# Designing a minibinder against TraM

Our target is the conjugal transfer protein TraM from Klebsiella pneumoniae.

Target sequence: MTSNLILGTAFLLTTSLSAVTLWKVYHPDNHYFATENGRVTPIYPLNKPAWSMEDIAGFGADTLQRAFTMDFVHYRQQMTSVMTRFTNQGYADYYKALTSSNVLKMVRDQRMNLSTTVSPGVVHSQGIINGIYTVRVQYPVSLKLDGQERSLPAANYIIELTIQQTDPRKKPLGLEVRQTIMTSSH

Starting binder: DDDDDEEGEFDEEEERKRHLMRAEIALDFLQSAAEDGDVDEDDIEFFLQLVKFFFGDNIELFIYALLELL

Folding the sequences together gives this model.
């Protein structure tokens, strides 16, 4: 009884110390140079539109294309590469969408490759949420899983992205996904 | 008549829930990788990227969230 608790605590402490050590080694990623950030002059009014609807819808489509394209060898790097396009909550939603749809399990465990077809998005609504200009865009998406021995039929979804403006000094794209809702479609 | 009471309490509870969910995601990834076989170097790297993304420089929040989940 006590041994299991001690082992669990030792594992957590060891994992935490390893994370801190690697964190120190991984130190240099916070000094990315963006050209627009070099001109830090005005206060950025996040409550007013700075992007056209076409640009926002395009950002969402491009994000979905990148987020739902992965192979069984590089999927971890590919999932990492899209992190900057999301808020923490938006990425958490995306991860849960991959697990609840079994896509991540199929890619990892069944060694399948995921590809996606993203149809043009339709702006569902726009407004200001917590002082930030925000747009909801719905995309019809078709996901295809192909493996070495078999391929699954394409699965159709509607993915609604809640896209908000963000400070381009922190994220050079100036946009991020705060919420990802994936619904099965027929 | 302080404007801190309600917003501070509400922010703390919502933020705690967000930290717990993010820690749960990182833990779920690592547990799923361990169930499928040995955790390899790419699994650990992605786990660390998740933790860094969700918790940034504040690794203490991750540790506290893990302790609360257990």
């Amino acid at each position: 009884m006590t041994s299991n608790l001690i082992l669990g605590t030792a594992f957590l402490l060891t994992t935490s110390l390893s994370a801190v050590t690697l964190w120190k080694v991984y130190h240099p990623d916070n000094h990315y140079f963006a050209t627009e950030n070099g001109r830090v002059t005005p206060i950025y009014p996040l409550n007013k539109p700075a992007w056209s609807m076409e640009d926002i819808a395009g950002f969402g489509a491009d994000t979905l294309q990148r987020a739902f394209t992965m192979d069984f060898v590089h999927y971890r790097q590919q999932m990492t590469s899209v992190m900057t396009r999301f808020t923490n909550q938006g990425y958490a939603d995306y991860y849960k969408a991959l697990t609840s749809s079994n896509v991540l399990k199929m890619v990892r465990d069944q060694r399948m490759n995921l590809s996606t077809t993203v149809s043009p998005g339709v702006v569902h609504s726009q407004g200001i949420i917590n002082g930030i200009y925000t747009v909801r865009v719905q995309y019809p998406v078709s996901l295809k899983l192909d493996g070495q021995e078999r391929s699954l039929p394409a699965a159709n979804y509607i993915i609604e992205l809640t896209i908000q403006q963000t400070d381009p000094r922190k994220k050079p794209l100036g946009l991020e996904v705060r919420q990802t809702i994936m619904t099965s479609s027929h | 008549d302080d404007d801190d009471d309600e917003e501070g309490e509400f922010d703390e509870e919502e933020e705690r829930k967000r930290h717990l969910m993010r820690a749960e995601i990182a833990l779920d990834f690592l547990q799923s990788a361990a169930e499928d076989g040995d955790v390899d170097e790419d699994d650990i790297e992605f786990f660390l990227q998740l933790v860094k993304f969700f918790f940034g420089d504040n690794i203490e929040l991750f540790i506290y969230a893990l302790l609360e989940l257990l």

All structures and binding effects here are computed predictions, not measurements.

## L50A/F53Q/D57Q

We begin in the binder's second helix, where L50 and F53 rest against target M83 and Y91, with F53 also reaching T87 and N88. Binder D57, in a loop, grazes target W23.

Together, these mutations are predicted to strongly disfavor binding, so the starting binder remains our working design. The variant has no reliable pose. Stripping hydrophobic surface from the M83/Y91 patch may be responsible, but we cannot single out one mutation.

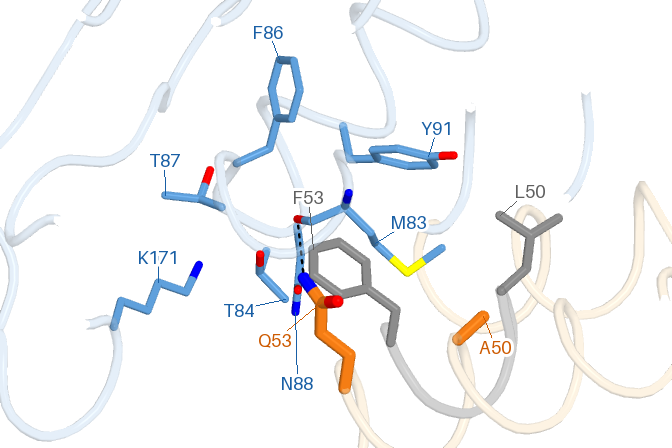
Binder F53Q and L50A near target M83, N88 and Y91, with old side chains gray, new ones orange and target residues blue. Here and below, any dashes link polar atoms that lie close in one sampled model; the text counts only contacts that most of the models share.

## I25Y/D43W/G56M

Binder I25, in the first helix, touches target A92 and Y95. In the second helix, D43 forms a salt bridge with target R76, while loop residue G56 skims target W23.

This variant is expected to engage TraM far less tightly than the working design, and we drop it. Again, its placement is uncertain. Tryptophan cannot keep the salt bridge, and tyrosine may fit poorly in isoleucine's space.

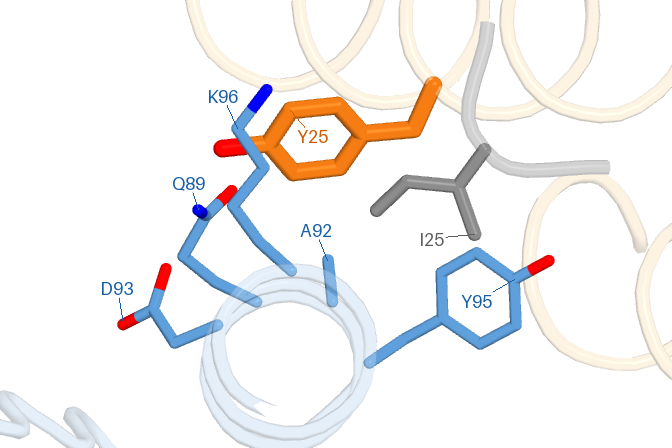
Binder I25Y near target A92, Y95 and K96.

## I25K/D43P

Now lysine replaces the isoleucine beside target A92 and Y95, and proline replaces the aspartate paired with target R76.

We see a large loss of predicted affinity and keep the working design. Without a trustworthy pose, we can only infer why: lysine brings positive charge near target K96, while proline removes an acid and may distort the helix. Both variants at these positions give up the same hydrophobic side chain and salt bridge.

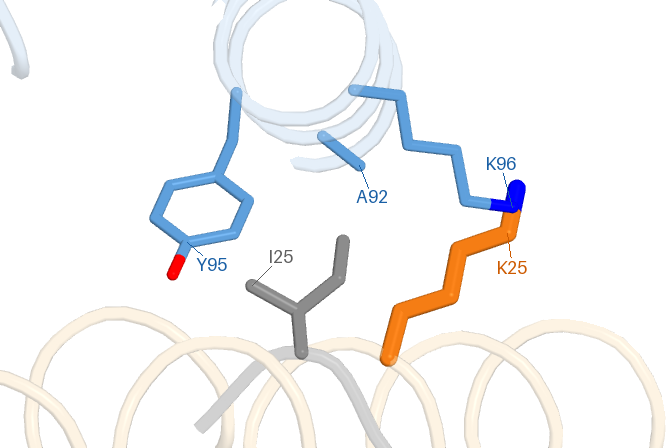
Binder I25K near target A92, Y95 and K96, with the variant laid onto the earlier design's pose.

## E45D/F54Y

Both sites lie in the binder's second helix. E45 has no lasting target contact. F54 nestles against target N88, Y91 and A92, and its backbone hydrogen-bonds to N88.

The variant is predicted to bind worse, and we set it aside. D45 still makes no steady contact. Y54 keeps the N88 bond and adds one to target A92's backbone, but loses Y91. The site may prefer phenylalanine's fit, although aspartate could also weaken the helix.

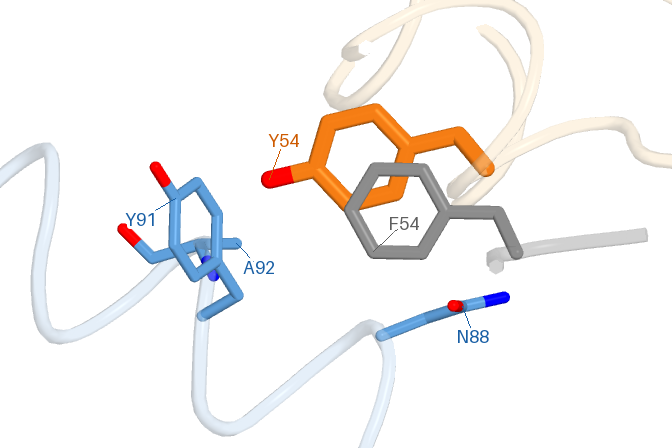
Binder F54Y near target N88, Y91 and A92.

## R22L/D36S

In the binder's first helix, R22 leans on target N88, and D36 sits close to another negative charge, target D109.

Predicted binding improves, and this becomes our working design. L22 keeps the N88 contact, while S36 hydrogen-bonds to D109. Binder M21 also gains target A92 and F29's backbone bonds to target Y95, though binder F53 loses N88. Trading repulsion for a hydrogen bond is a plausible explanation, but leucine may contribute too.

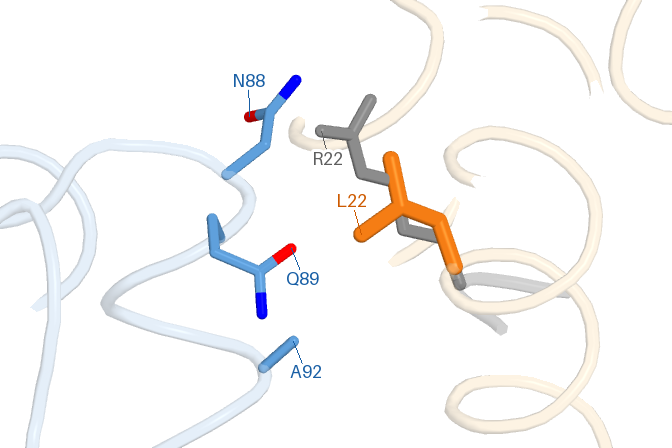
Binder R22L near target N88, Q89 and A92.

## D1N/M21E/L22Y

Binder D1, at the chain's tip, has no steady partner. In the first helix, M21 touches target A92 and K96, and L22 touches target N88.

This variant shows improved binding in the model, so we carry all three mutations forward. E21 forms a salt bridge with target K96 and a hydrogen bond to Q89, despite nearby acidic D93. Y22 spreads across target N88, Q89 and A92, hydrogen-bonding to Q89's side chain and backbone. Binder F53 regains target N88, F54 loses target Y91, and N1 stays unengaged. The new polar network probably helps, though we cannot divide the credit.

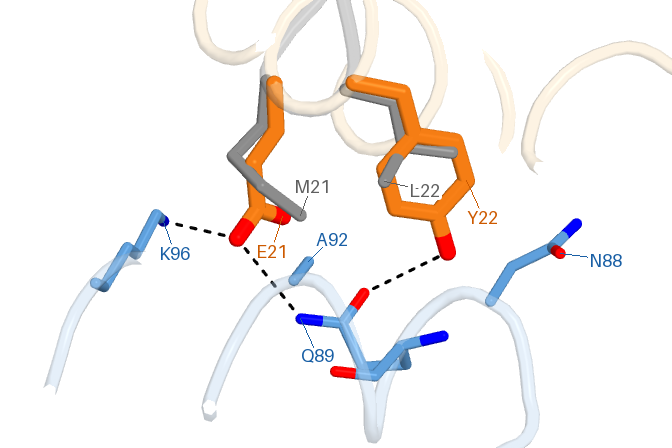
Binder M21E and L22Y near target N88, Q89, A92 and K96, with the old binder laid onto the new pose.

## D5K/F53K

Binder D5 lies in the opening loop, without a regular partner. F53 now covers target M83, F86, T87, N88 and Y91.

These mutations have a roughly neutral influence on predicted binding, and the working design stays. K53 still touches target M83 and hydrogen-bonds to the M83 and F86 backbones, though it approaches positively charged target K171. Binder F54 recovers target Y91, and K5 finds no partner. Polar bonds may compensate for the missing ring, so an aromatic at position 53 appears dispensable here.

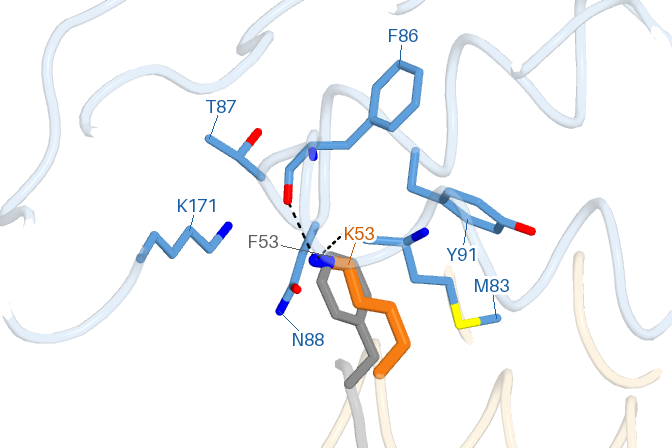
Binder F53K near target M83, F86, N88 and K171.

## D5K/D42E

We pair the same loop mutation with a longer acid at binder D42, which forms a salt bridge from the second helix to target R76.

The variant is expected to bind about as tightly as the working design, which we retain. K5 remains unengaged and E42 preserves the bridge, presumably because the flexible arginine accommodates either length.

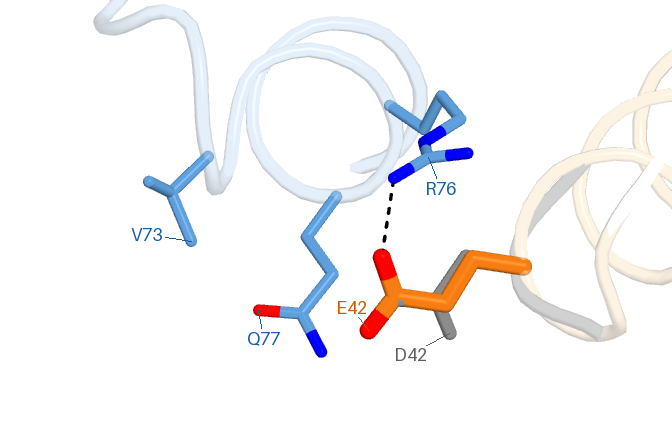
Binder D42E near target V73, R76 and Q77.

## D5K/D42E/F53K

This variant combines mutations at the binder's unengaged D5, at D42 beside target R76, and at F53 over the target's M83 patch.

There is essentially no change in predicted affinity, and we do not adopt it. E42 keeps its salt bridge and K53 repeats its backbone bonds. Substitutions tolerated separately seem compatible, without adding up to a gain.

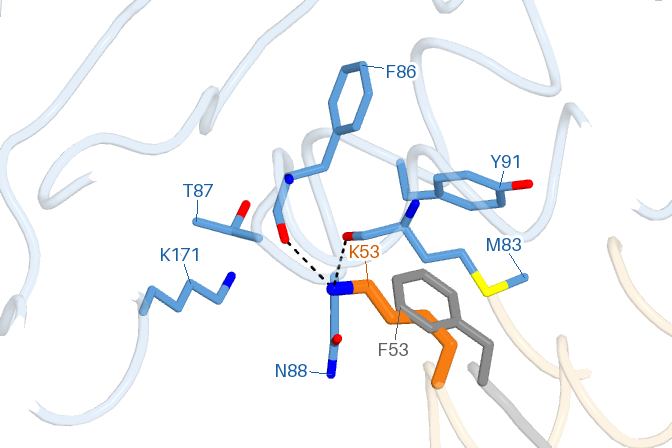
Binder F53K near target M83, F86 and Y91.

## F54L/N58T

In the working design, binder F54 touches target N88 and A92, with its backbone bonded to N88. Loop residue N58 brushes target W23.

Carrying these mutations, the binder is predicted to bind worse, so we discard them. L54 holds N88 but loses A92, and T58 has no steady contact. Binder Y22 gains a bond to N88, while F46 and Q49 lose target T80 and M83, respectively. With the tyrosine result, this suggests that phenylalanine fits position 54 best, although neither variant isolates it.

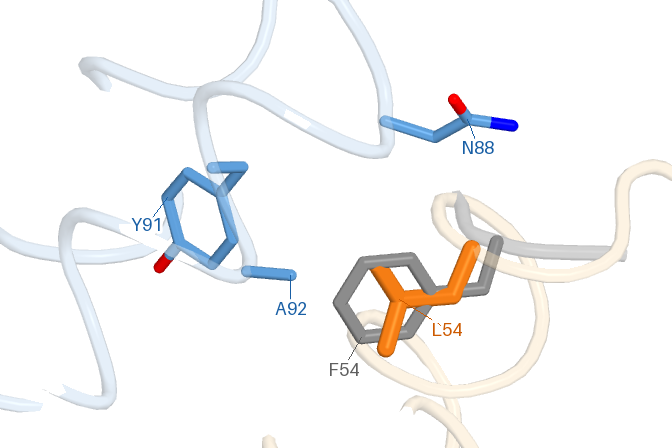
Binder F54L near target N88, Y91 and A92.

## D5K/E9F/S32G

Binder D5 and E9 sit in the opening loop with no stable target contacts. S32, in the first helix, only grazes target R108.

Modelled binding holds about steady, and so does our working design. K5 and F9 find no partners, and G32 remains marginal to R108. Binder I59 loses target W23 without apparent cost. The mutated sites probably contribute little.

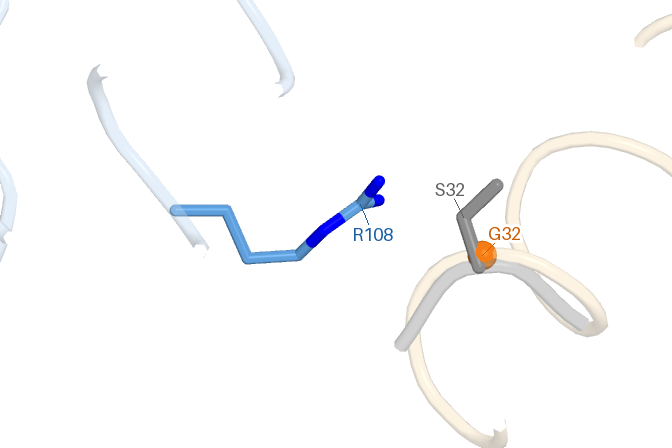
Binder S32G near target R108.

## D5K/E12P/F53K

Next, a proline replaces binder E12, early in the first helix. Neither it nor D5 engages the target steadily, whereas F53 covers the target's M83 patch.

The variant shows largely unchanged computed binding and is not kept. K53 again bonds to the target backbone, while K5 and P12 stay uninvolved. Proline is probably tolerated because it lies near the helix's start, outside the interface.

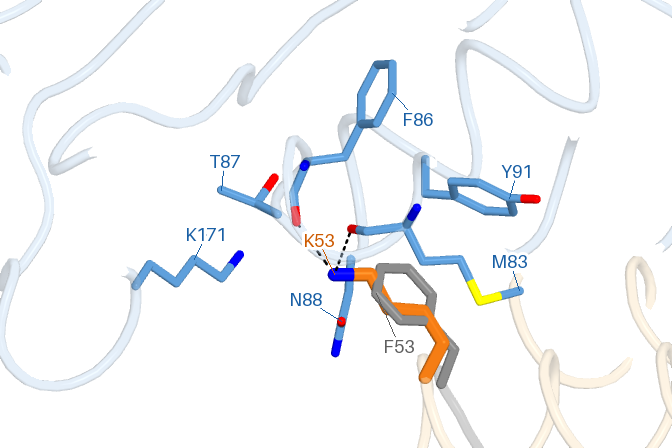
Binder F53K near target M83, F86 and K171.

## E9D/F53K

Here we shorten the binder's unengaged E9 and again replace F53, which lies against target M83 and Y91.

The predicted influence on binding is about neutral, leaving the working design in place. D9 has no partner, and K53 makes its familiar bonds. As in every F53K variant, binder F54 gains target Y91 while F46 loses target T80, suggesting a balanced rearrangement.

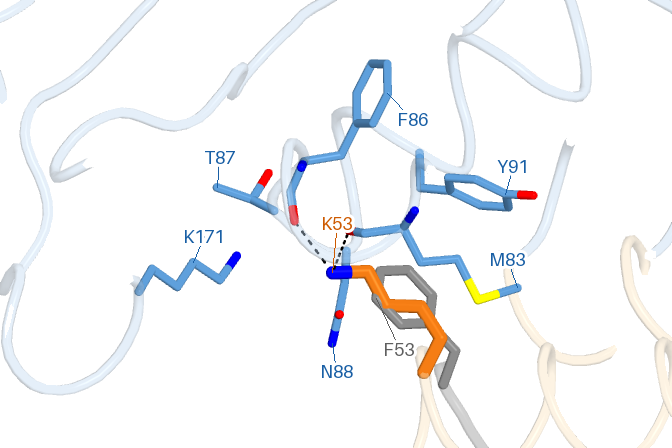
Binder F53K near target M83, F86 and N88.

## H19N/S32G/D42E

In the binder's first helix, H19 lacks a steady partner and S32 skims target R108. In the second, D42 pairs with target R76.

We expect this variant to bind about as tightly as the working design, and leave it behind. N19 stays unengaged, G32 remains peripheral, and binder I25 loses target K96. E42 keeps the salt bridge, again suggesting that either acid serves.

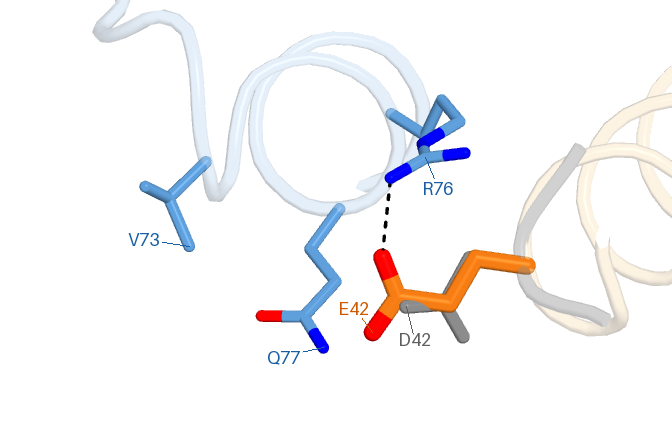
Binder D42E near target R76 and Q77.

## E9F/D38G

Both mutations remove acids from binder loops, and neither E9 nor D38 contacts the target consistently.

Predicted affinity is essentially unchanged, so we keep the working design. Neither replacement finds a partner. An aromatic ring presumably offers little without a surface to rest against.

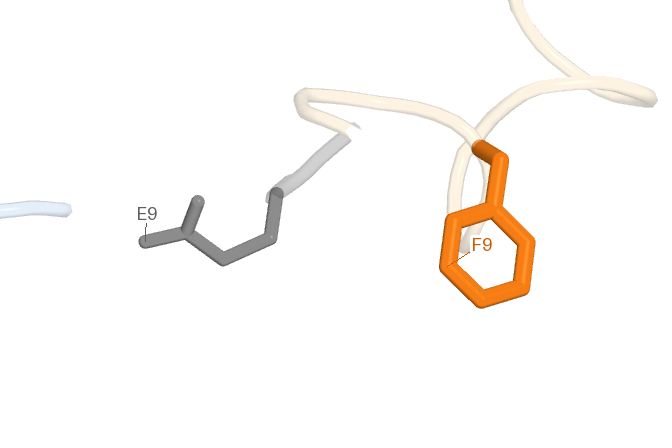
Binder E9F with no target residue close enough to draw, and the old binder laid onto the new pose.

## The resulting design

Our best design carries D1N/M21E/R22Y/D36S relative to the start. It is predicted to bind better, with a confidently modelled interface.

Final binder: NDDDDEEGEFDEEEERKRHLEYAEIALDFLQSAAESGDVDEDDIEFFLQLVKFFFGDNIELFIYALLELL

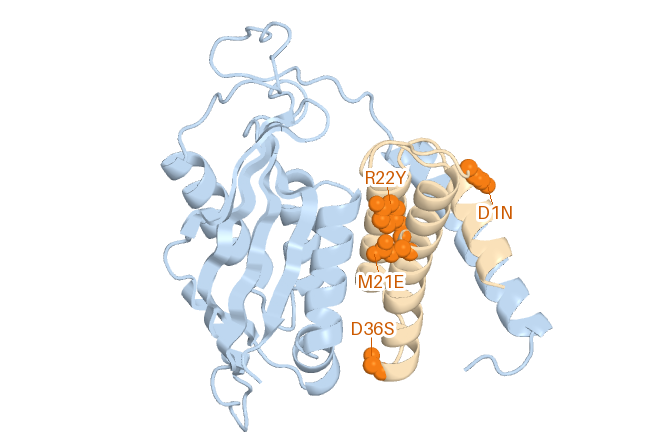
The final complex, with the target pale blue, the binder pale orange and side chains that differ from the start as orange spheres.

## What TraM wants from a binder

The predictions favor a hydrophobic center: binder I25 and F29 against target Y95, F46 and L50 around target M83, and F54 beside target N88 and A92. Position 53 accepts phenylalanine or a lysine that bonds to the target backbone. Binder L48, K52 and I59 also meet the target helix bearing A19, V20 and W23, though their contribution is untested.

Around that center, the predictions favor complementary polar groups: binder acids at 40, 42 and 43 for target R76, glutamate at 21 for target K96, tyrosine at 22 for target Q89, and serine rather than an acid at 36 near target D109.

Avoid replacing binder I25 and D43 together, and be wary of shrinking L50 or changing F54, remembering that these warnings come from combined mutations. Changes to the binder's unengaged opening loop are expected to offer little.